# Side-chain choices in a minibinder against a polyketide cyclase family protein

Target, a protein of the polyketide cyclase / dehydrase and lipid transport family: MTPIVSTFEVARPPHEVYAYLTDPTRFPEWQPDVARVRVEAGRPAGVGSRFATTRRIGRIEHTTTQEVTRSDPPHGWAARGVDGPFRPGATVTVEPIDGGGSRVTVALEFEGSGIGRLLPLEVIGRMAARSAPRSYQNLRRLLERDT

Starting binder, 65 residues: NEEIYKKYRKRMGEIYAKYERKMKEIAAMGIDEDERESLADDAGSDLFSAIAQNLDDYAKDDAAQ

The two are predicted to dock like this:
């Protein structure tokens, strides 16, 4: 499927934006549909770290596990799904802009594995594209709240 | 089995079409944003429940060949 790419600006320094945006335990604070995240014990920090994300979908919950594939603070981060039929992934880029702020690019990509090849990935992508702006607005508001 | 795969791919298309129709109905309603969001959440829940059931049915039929 074609990645869903979003670009937005945050009036905070790149290291601050990157640290918050790429901490999976903070996802519930700014992504309305994330109920909880559990970081897998006994794995390295950074690349190879794994976290299980539980998302609310109306009345049900669904959990996927991602593994960090890139960790280059304060600039680049990426994670990909590693279990089950539905494999969500994200790539994050944080760049400095004039005035001390940051430009953030998030690319979301979804894969189906095994029986997950039946998944309507284009529909899932459209749902993600429809809901993602609220998450990014929350993120900006939280980070810009304290000067 | 290619026939089993095609059957469940077709059913997945029907599930998706049903969701899209529901979302169009919700968009056409003269309701406030909170009620619209609640109905959209219900539609999303129904979609994912139907997807999960279709995958389970596929797995059962594929295993029974």
């Amino acid at each position: 499927m074609t990645p869903i790419v979003s670009t937005f600006e945050v009036a905070r320094p790149p290291h601050e934006v990157y640290a918050y945006l790429t901490d999976p335990t903070r996802f519930p604070e700014w992504q309305p549909d994330v109920a909880r995240v559990r970081v897998e014990a006994g794995r390295p920090a950074g690349v190879g770290s794994r976290f299980a994300t539980t998302r609310r979908i109306g009345r049900i919950e669904h959990t996927t596990t991602q593994e960090v594939t890139r960790s280059d603070p304060p600039h680049g981060w990426a994670a990909r799904g590693v279990d089950g039929p539905f494999r969500p992934g994200a790539t994050v880029t944080v760049e400095p802009i004039d005035g001390g702020g940051s430009r953030v690019t998030v690319a979301l990509e979804f894969e189906g594995s095994g029986i997950g090849r039946l998944l309507p990935l284009e529909v899932i992508g459209r749902m993600a594209a429809r809901s993602a702006p609220r998450s990014y607005q929350n993120l900006r508001r939280l980070l810009e709240r304290d000067t | 089995n290619e026939e089993i795969y095609k059957k469940y791919r077709k059913r997945m298309g029907e599930i998706y079409a049903k969701y899209e129709r529901k979302m169009k109905e919700i968009a056409a309603m003269g309701i406030d944003e909170d009620e619209r969001e609640s109905l959209a959440d219900d539609a999303g829940s129904d979609l994912f429940s139907a997807i999960a059931q279709n995958l389970d049915d596929y797995a059962k039929d594929d295993a029974a060949q």

The centre of the target site is hydrophobic, with helical residues I115, L118, V123 and M127 and loop residue P120. A strand and loop bring I57 and G58 alongside, while R59, R126 and R134 supply positive charge.

The binder meets this surface with two helices. Helix 1 presents Y5, Y8, M12, Y16, Y19 and E20, and helix 2 presents E37, D42, S45, L47, F48, I51, L55 and Y58. All structures and binding outcomes here are computed predictions rather than measurements. Each mutant is compared with the parent sequence, meaning the best design up to that point.

## 1. Y5W

The binder is changed by Y5W, with no net effect predicted for binding. Tyrosine at this helix 1 position rests on target L118. The larger tryptophan keeps that contact and also reaches target R117, but the added contact brings no evident benefit. The parent sequence keeps Y5.

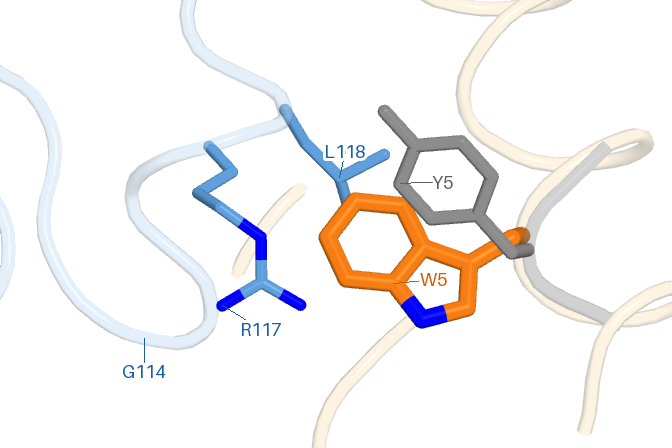
Y5W beside target G114, R117 and L118, with the old side chain in gray, the new one in orange and target residues in blue. Dashes in these pictures mark polar contacts in a single prediction; only those that persist from model to model count as bonds in the text.

## 2. L47A and I51M

In the presence of L47A and I51M, predicted binding is enhanced. On helix 2, alanine at 47 gives up leucine's contact with target M127. Methionine at 51 keeps target P120 and extends to I124, while binder R9 gains a contact with target L118.

A longer, flexible side chain may fit this hydrophobic patch better, although this mutant alone cannot divide the credit. Both mutations enter the parent sequence.

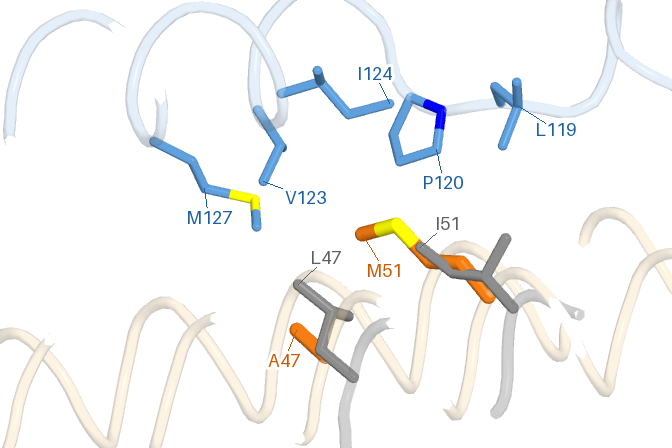
I51M and L47A with target L119, P120, V123, I124 and M127.

## 3. S45A and L55V

The prediction for S45A with L55V is a worse binder. S45 hydrogen-bonds to the target backbone at I57 and R59 and lies against I57 and G58, whereas alanine keeps only the packing with I57. L55 sits among target P85, I115, L118 and L119, and the shorter valine loses L118. Binder Y16 also loses target P120. Either mutation could be responsible, and neither is kept.

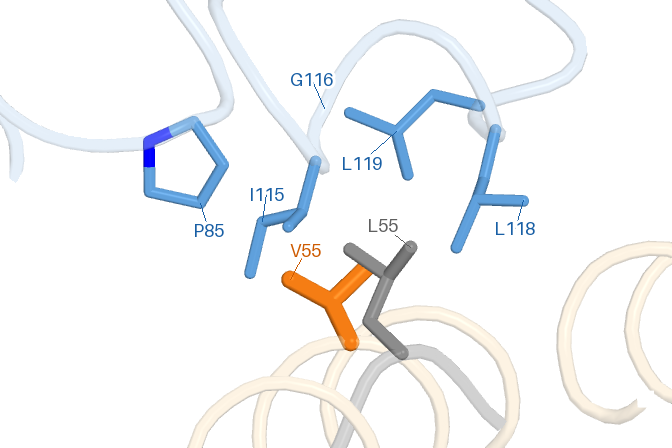
L55V with target P85, I115, G116, L118 and L119.

## 4. M51I

The reversion M51I impairs predicted binding. Isoleucine still touches target P120 but no longer reaches I124. Because binder A47 stays in place, this comparison isolates position 51, and it suggests that the reach of methionine's unbranched chain is useful. M51 stays.

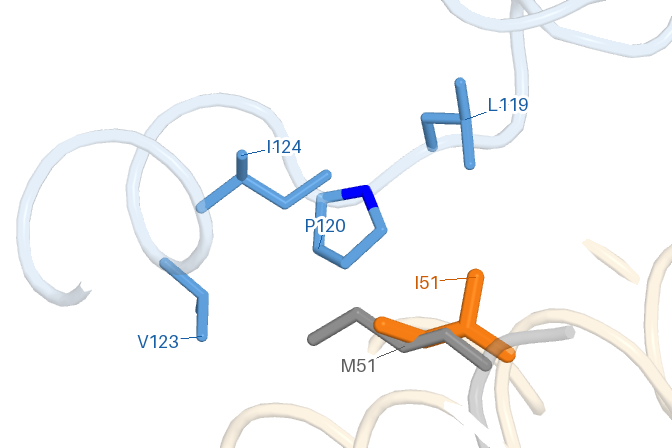
M51I with target L119, P120, V123 and I124.

## 5. Y19F and E20D

With Y19F and E20D, modelled binding appears greatly diminished. In the parent sequence, Y19 on helix 1 lies against target V123 and M127, and E20 forms a salt bridge with target R126. The mutant cannot be placed reliably on the target, so its contacts are unknown.

Both mutations look conservative, one removing a hydroxyl and the other shortening an acid by one carbon. Aspartate may fall short of the arginine, but the two effects cannot be separated. Both are dropped.

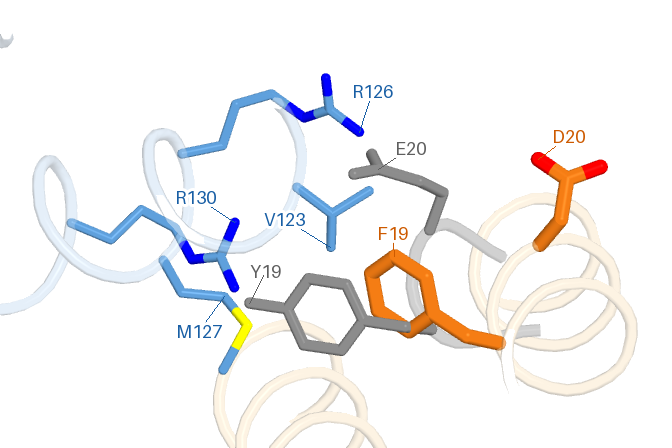
Y19F and E20D with target V123, R126, M127 and R130.

## 6. S45G and F48Y

S45G with F48Y is computed to be a roughly neutral change. Glycine loses serine's hydrogen bonds and only grazes target I57 and G58. F48 contacts target I57, I60 and H62, whereas tyrosine contacts I57 and M127. Binder Y16 trades its contact with target P120 for a hydrogen bond to R126. The mutations may each be neutral or may cancel, and the parent sequence is unchanged.

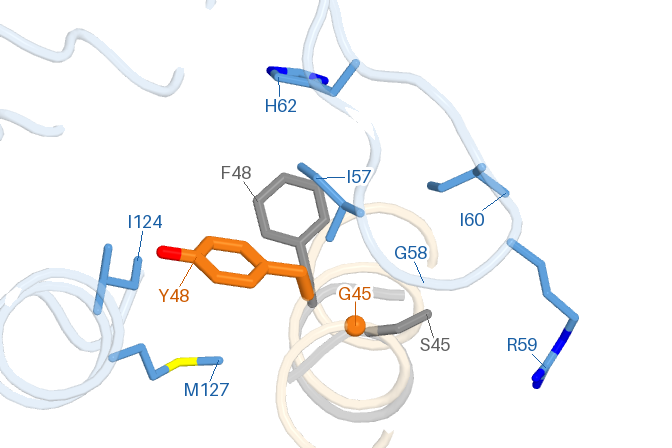
F48Y and S45G with target I57, G58, R59, I60, H62, I124 and M127.

## 7. L55Y

The binder is changed by L55Y, and a large impairment of binding is predicted. Leucine on helix 2 fits among target P85, I115, L118 and L119, while the tyrosine mutant yields no trustworthy complex. A plausible inference is that this hydrophobic cluster cannot accommodate a long, rigid ring with a polar tip. L55 stays.

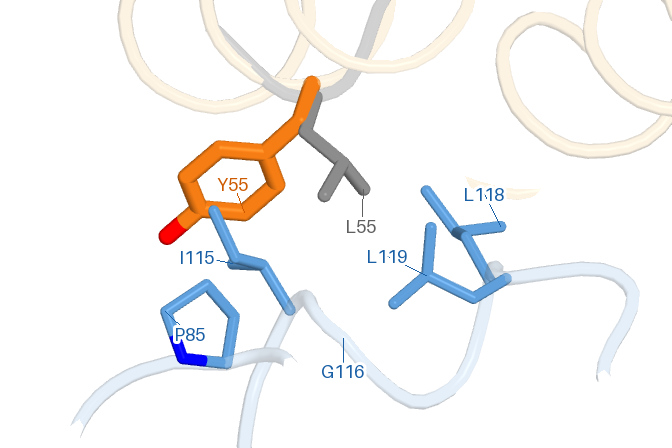
L55Y laid onto the parent sequence's pose, with target P85, I115, G116, L118 and L119.

## 8. Y16I and M51Y

In the presence of Y16I and M51Y, predicted binding is diminished. Y16 touches target P120 and V123, and isoleucine keeps only P120. Tyrosine at 51 meets the same target residues as methionine, P120 and I124, though having the same neighbours need not mean fitting equally well. The cost could lie at either position, and neither mutation is carried forward.

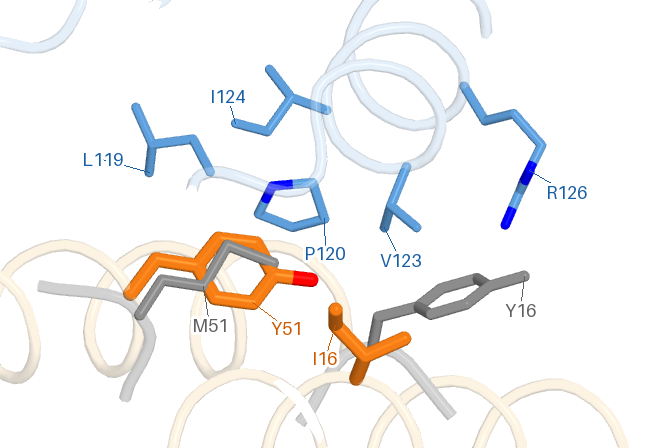
M51Y and Y16I with target L119, P120, V123, I124 and R126.

## 9. K22A

K22A is predicted to be about neutral. Neither lysine nor alanine at this helix 1 position makes a lasting contact with the target, which probably explains why removing the charge matters so little. The parent sequence keeps K22.

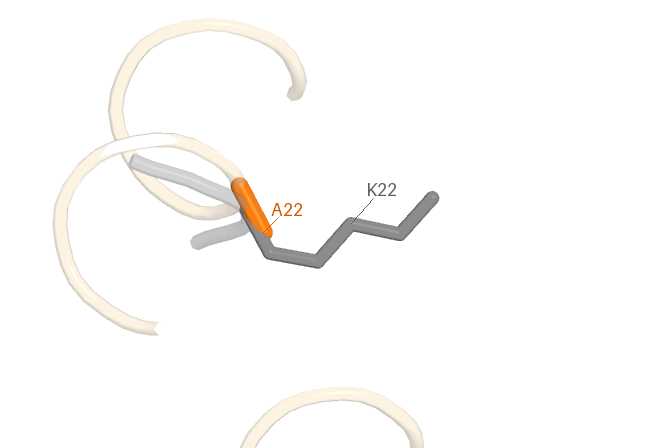
K22A, with no target residue near enough to be drawn.

## 10. R9T and Y58V

The binder receives R9T and Y58V, and computed binding is severely impaired. R9 on helix 1 touches target L118, and Y58 on helix 2 covers target I115 and L118. No dependable arrangement emerges for the mutant. Shortening both side chains might uncover this hydrophobic patch, and both replacements are β-branched, a shape that helices tend to disfavor. Neither can be blamed individually, and neither is kept.

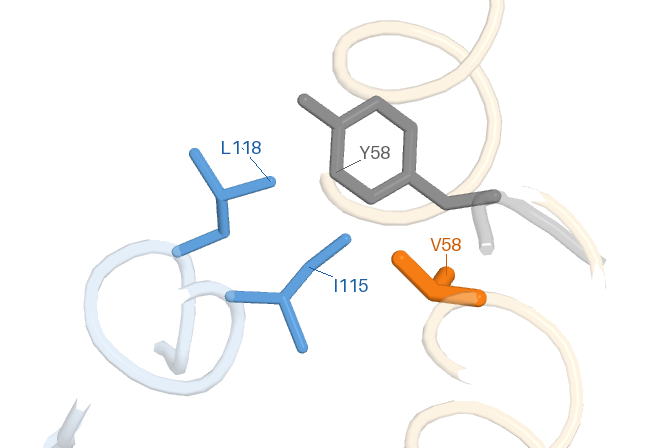
Y58V with target I115 and L118.

## 11. Y58W

With Y58W alone, modelled binding appears sharply diminished. Tyrosine lies against target I115 and L118, but the tryptophan complex is too uncertain to give contacts. Binder position 58 is therefore sensitive in its own right, and an aromatic ring is not sufficient. Tyrosine's particular shape or its hydroxyl may matter. Y58 stays.

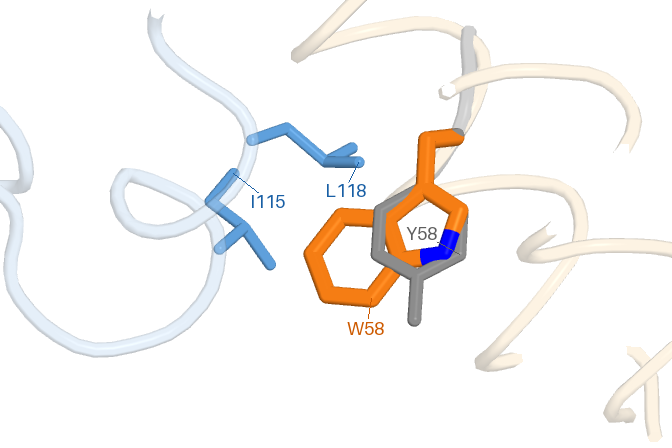
Y58W laid onto the parent sequence's pose, with target I115 and L118.

## 12. S45G

The prediction for S45G alone is a better binder. Serine's hydrogen bonds to the target backbone at I57 and R59 disappear, and glycine merely brushes target I57, G58 and I60. These contacts do not explain the gain, although a smaller residue might let the helix settle more comfortably.

Mutant 6 pairs this mutation with F48Y on the same parent sequence, so tyrosine at 48 probably cancels the benefit there. S45G is carried forward.

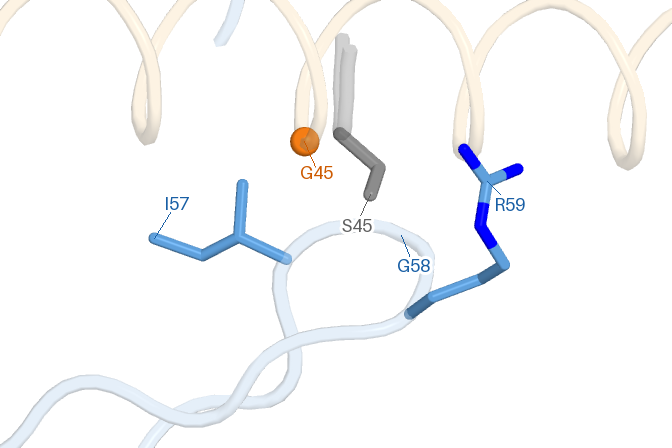
S45G with target I57, G58 and R59.

## 13. A52M

The binder is changed by A52M, and enhanced binding is predicted. Alanine at this helix 2 position has no persistent partner on the target. Methionine reaches target H62 on a strand and L119 in a loop, and binder F48 gains target I124. The long side chain appears to fill space that alanine leaves empty. M52 joins the parent sequence.

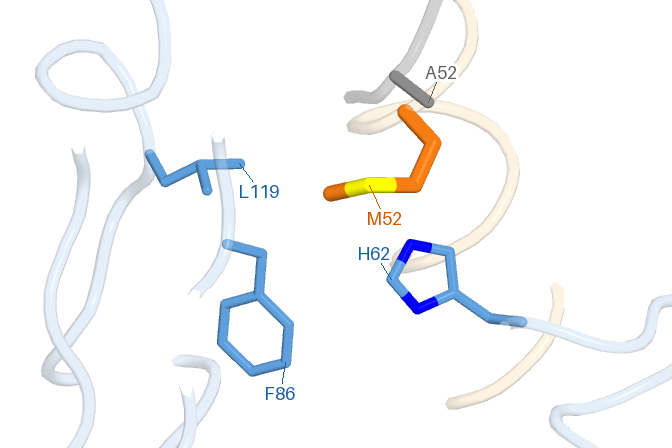
A52M with target H62, F86 and L119.

## 14. Y16V

In the presence of Y16V, modelled binding appears enhanced. In the current parent sequence, Y16 touches only target V123, whereas valine touches both P120 and V123. A compact side chain may sit more snugly against this pair. The similar isoleucine in mutant 8 touches only P120, but it comes with M51Y and an earlier parent sequence, so the comparison is indirect. V16 is kept.

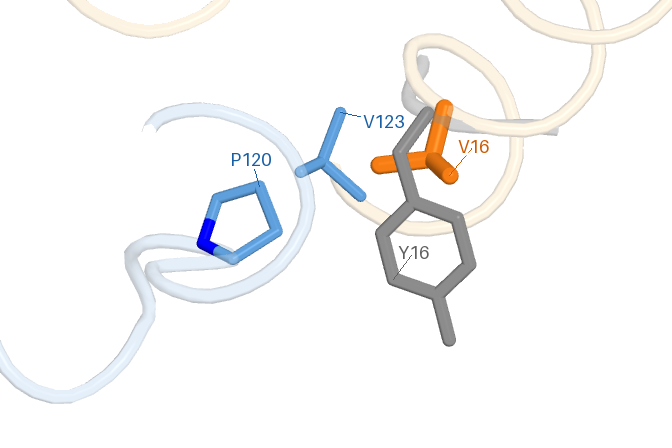
Y16V with target P120 and V123.

## 15. Y8R and M12R

Y8R with M12R is predicted to make little difference. On helix 1, R8 lies against target L118, which tyrosine only skims. R12 keeps methionine's contacts with target L118 and P120, loses L119 and hydrogen-bonds to the L118 backbone. Binder Y58 loses target L118.

Arginine's aliphatic stem can stand in for a hydrophobic side chain, and here the gains and losses seem to balance. Neither mutation is adopted.

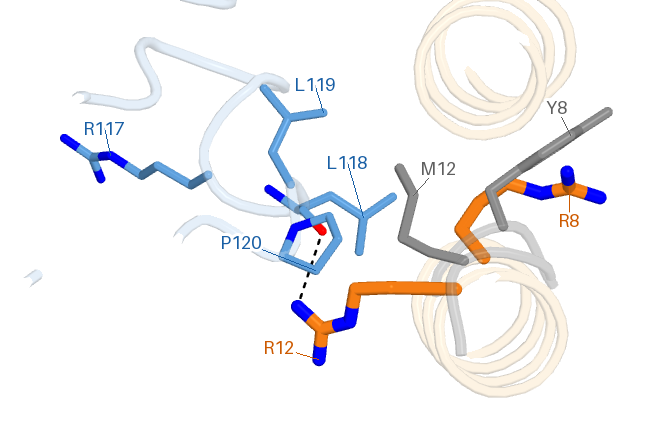
M12R and Y8R with target R117, L118, L119 and P120.

## 16. F48V

Changing the binder by F48V has no net effect on computed binding. Phenylalanine contacts target I57, H62, F86 and I124, while valine contacts I57 and M127. The contacts do not readily explain why losing the ring costs so little, a reminder that a well-connected residue need not be essential. F48 stays.

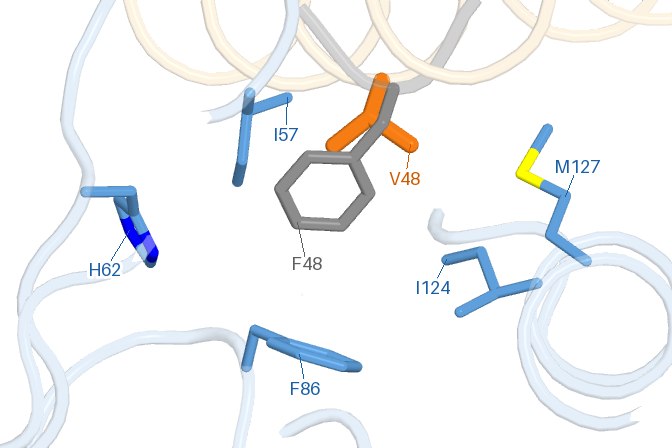
F48V with target I57, H62, F86, I124 and M127.

## 17. G44D and G45A

With G44D and G45A, predicted binding is enhanced. G44 hardly reaches target M127, whereas aspartate rests against it and forms a salt bridge with target R130. Alanine at 45 replaces glycine's glancing contacts with firmer packing against target I57.

Charge pairing, closer packing and a helix steadied by replacing adjacent glycines could all contribute, and neither mutation is tested alone. Both are carried forward.

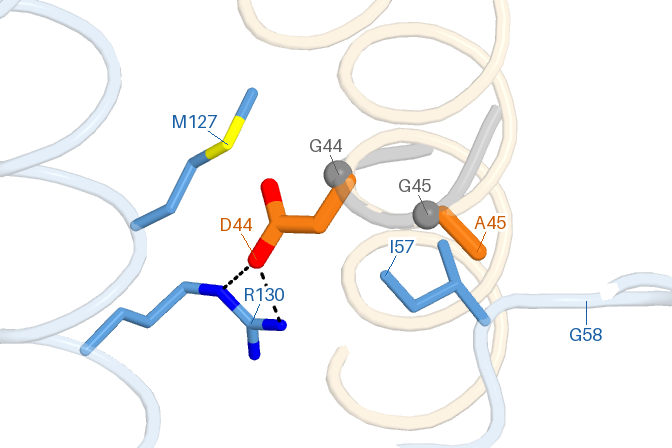
G44D and G45A with target I57, G58, M127 and R130.

## What this target wants from a binder

Mutant 17 is the best design overall: NEEIYKKYRKRMGEIVAKYERKMKEIAAMGIDEDERESLADDADADAFSAMMQNLDDYAKDDAAQ

It differs from the start by Y16V, G44D, S45A, L47A, I51M and A52M. It is predicted to bind far better, and its interface is modelled with confidence.

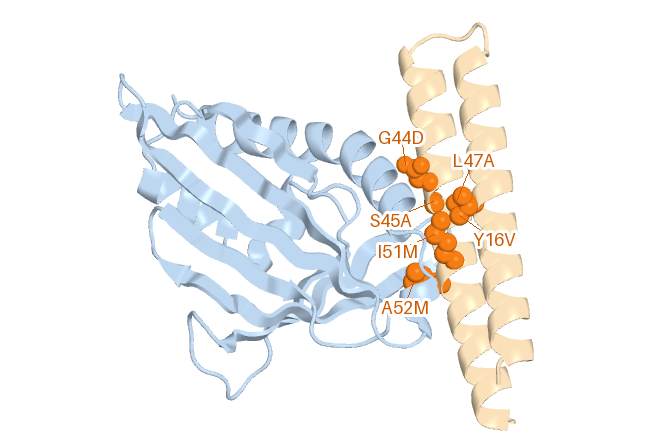
The whole final complex, with the target in pale blue, the binder in pale orange and side chains that differ from the start as orange spheres.

The predictions favor well-fitted hydrophobic side chains across the centre of the site. Binder M51 reaches target P120 and I124, and binder M52 reaches target H62, F86 and L119, so both positions suit long, flexible chains. Compact valine suits binder position 16, opposite target P120 and V123. Around target I115 and L118, the predictions favor keeping binder L55 and Y58, with Y5, R9 and M12 adding cover.

The target's arginines are met by acids in the best model: binder E20 pairs with R126, E37 with R134, D41 with R130 and R134, and D44 with R130. The individual value of these pairs is untested. At binder position 45, the favored designs carry a small residue without a hydroxyl, either glycine or, alongside D44, alanine. Binder positions 5, 8, 12 and 22 tolerate the mutations tried, and position 48 accepts valine.

The predictions argue most clearly against the bulkier L55Y and Y58W, and also against isoleucine at 51. They strongly disfavor the pairs Y19F with E20D and R9T with Y58V, and less severely S45A with L55V and Y16I with M51Y. Even chemically similar replacements deserve caution where the binder covers target I115 and L118 or meets R126 and M127.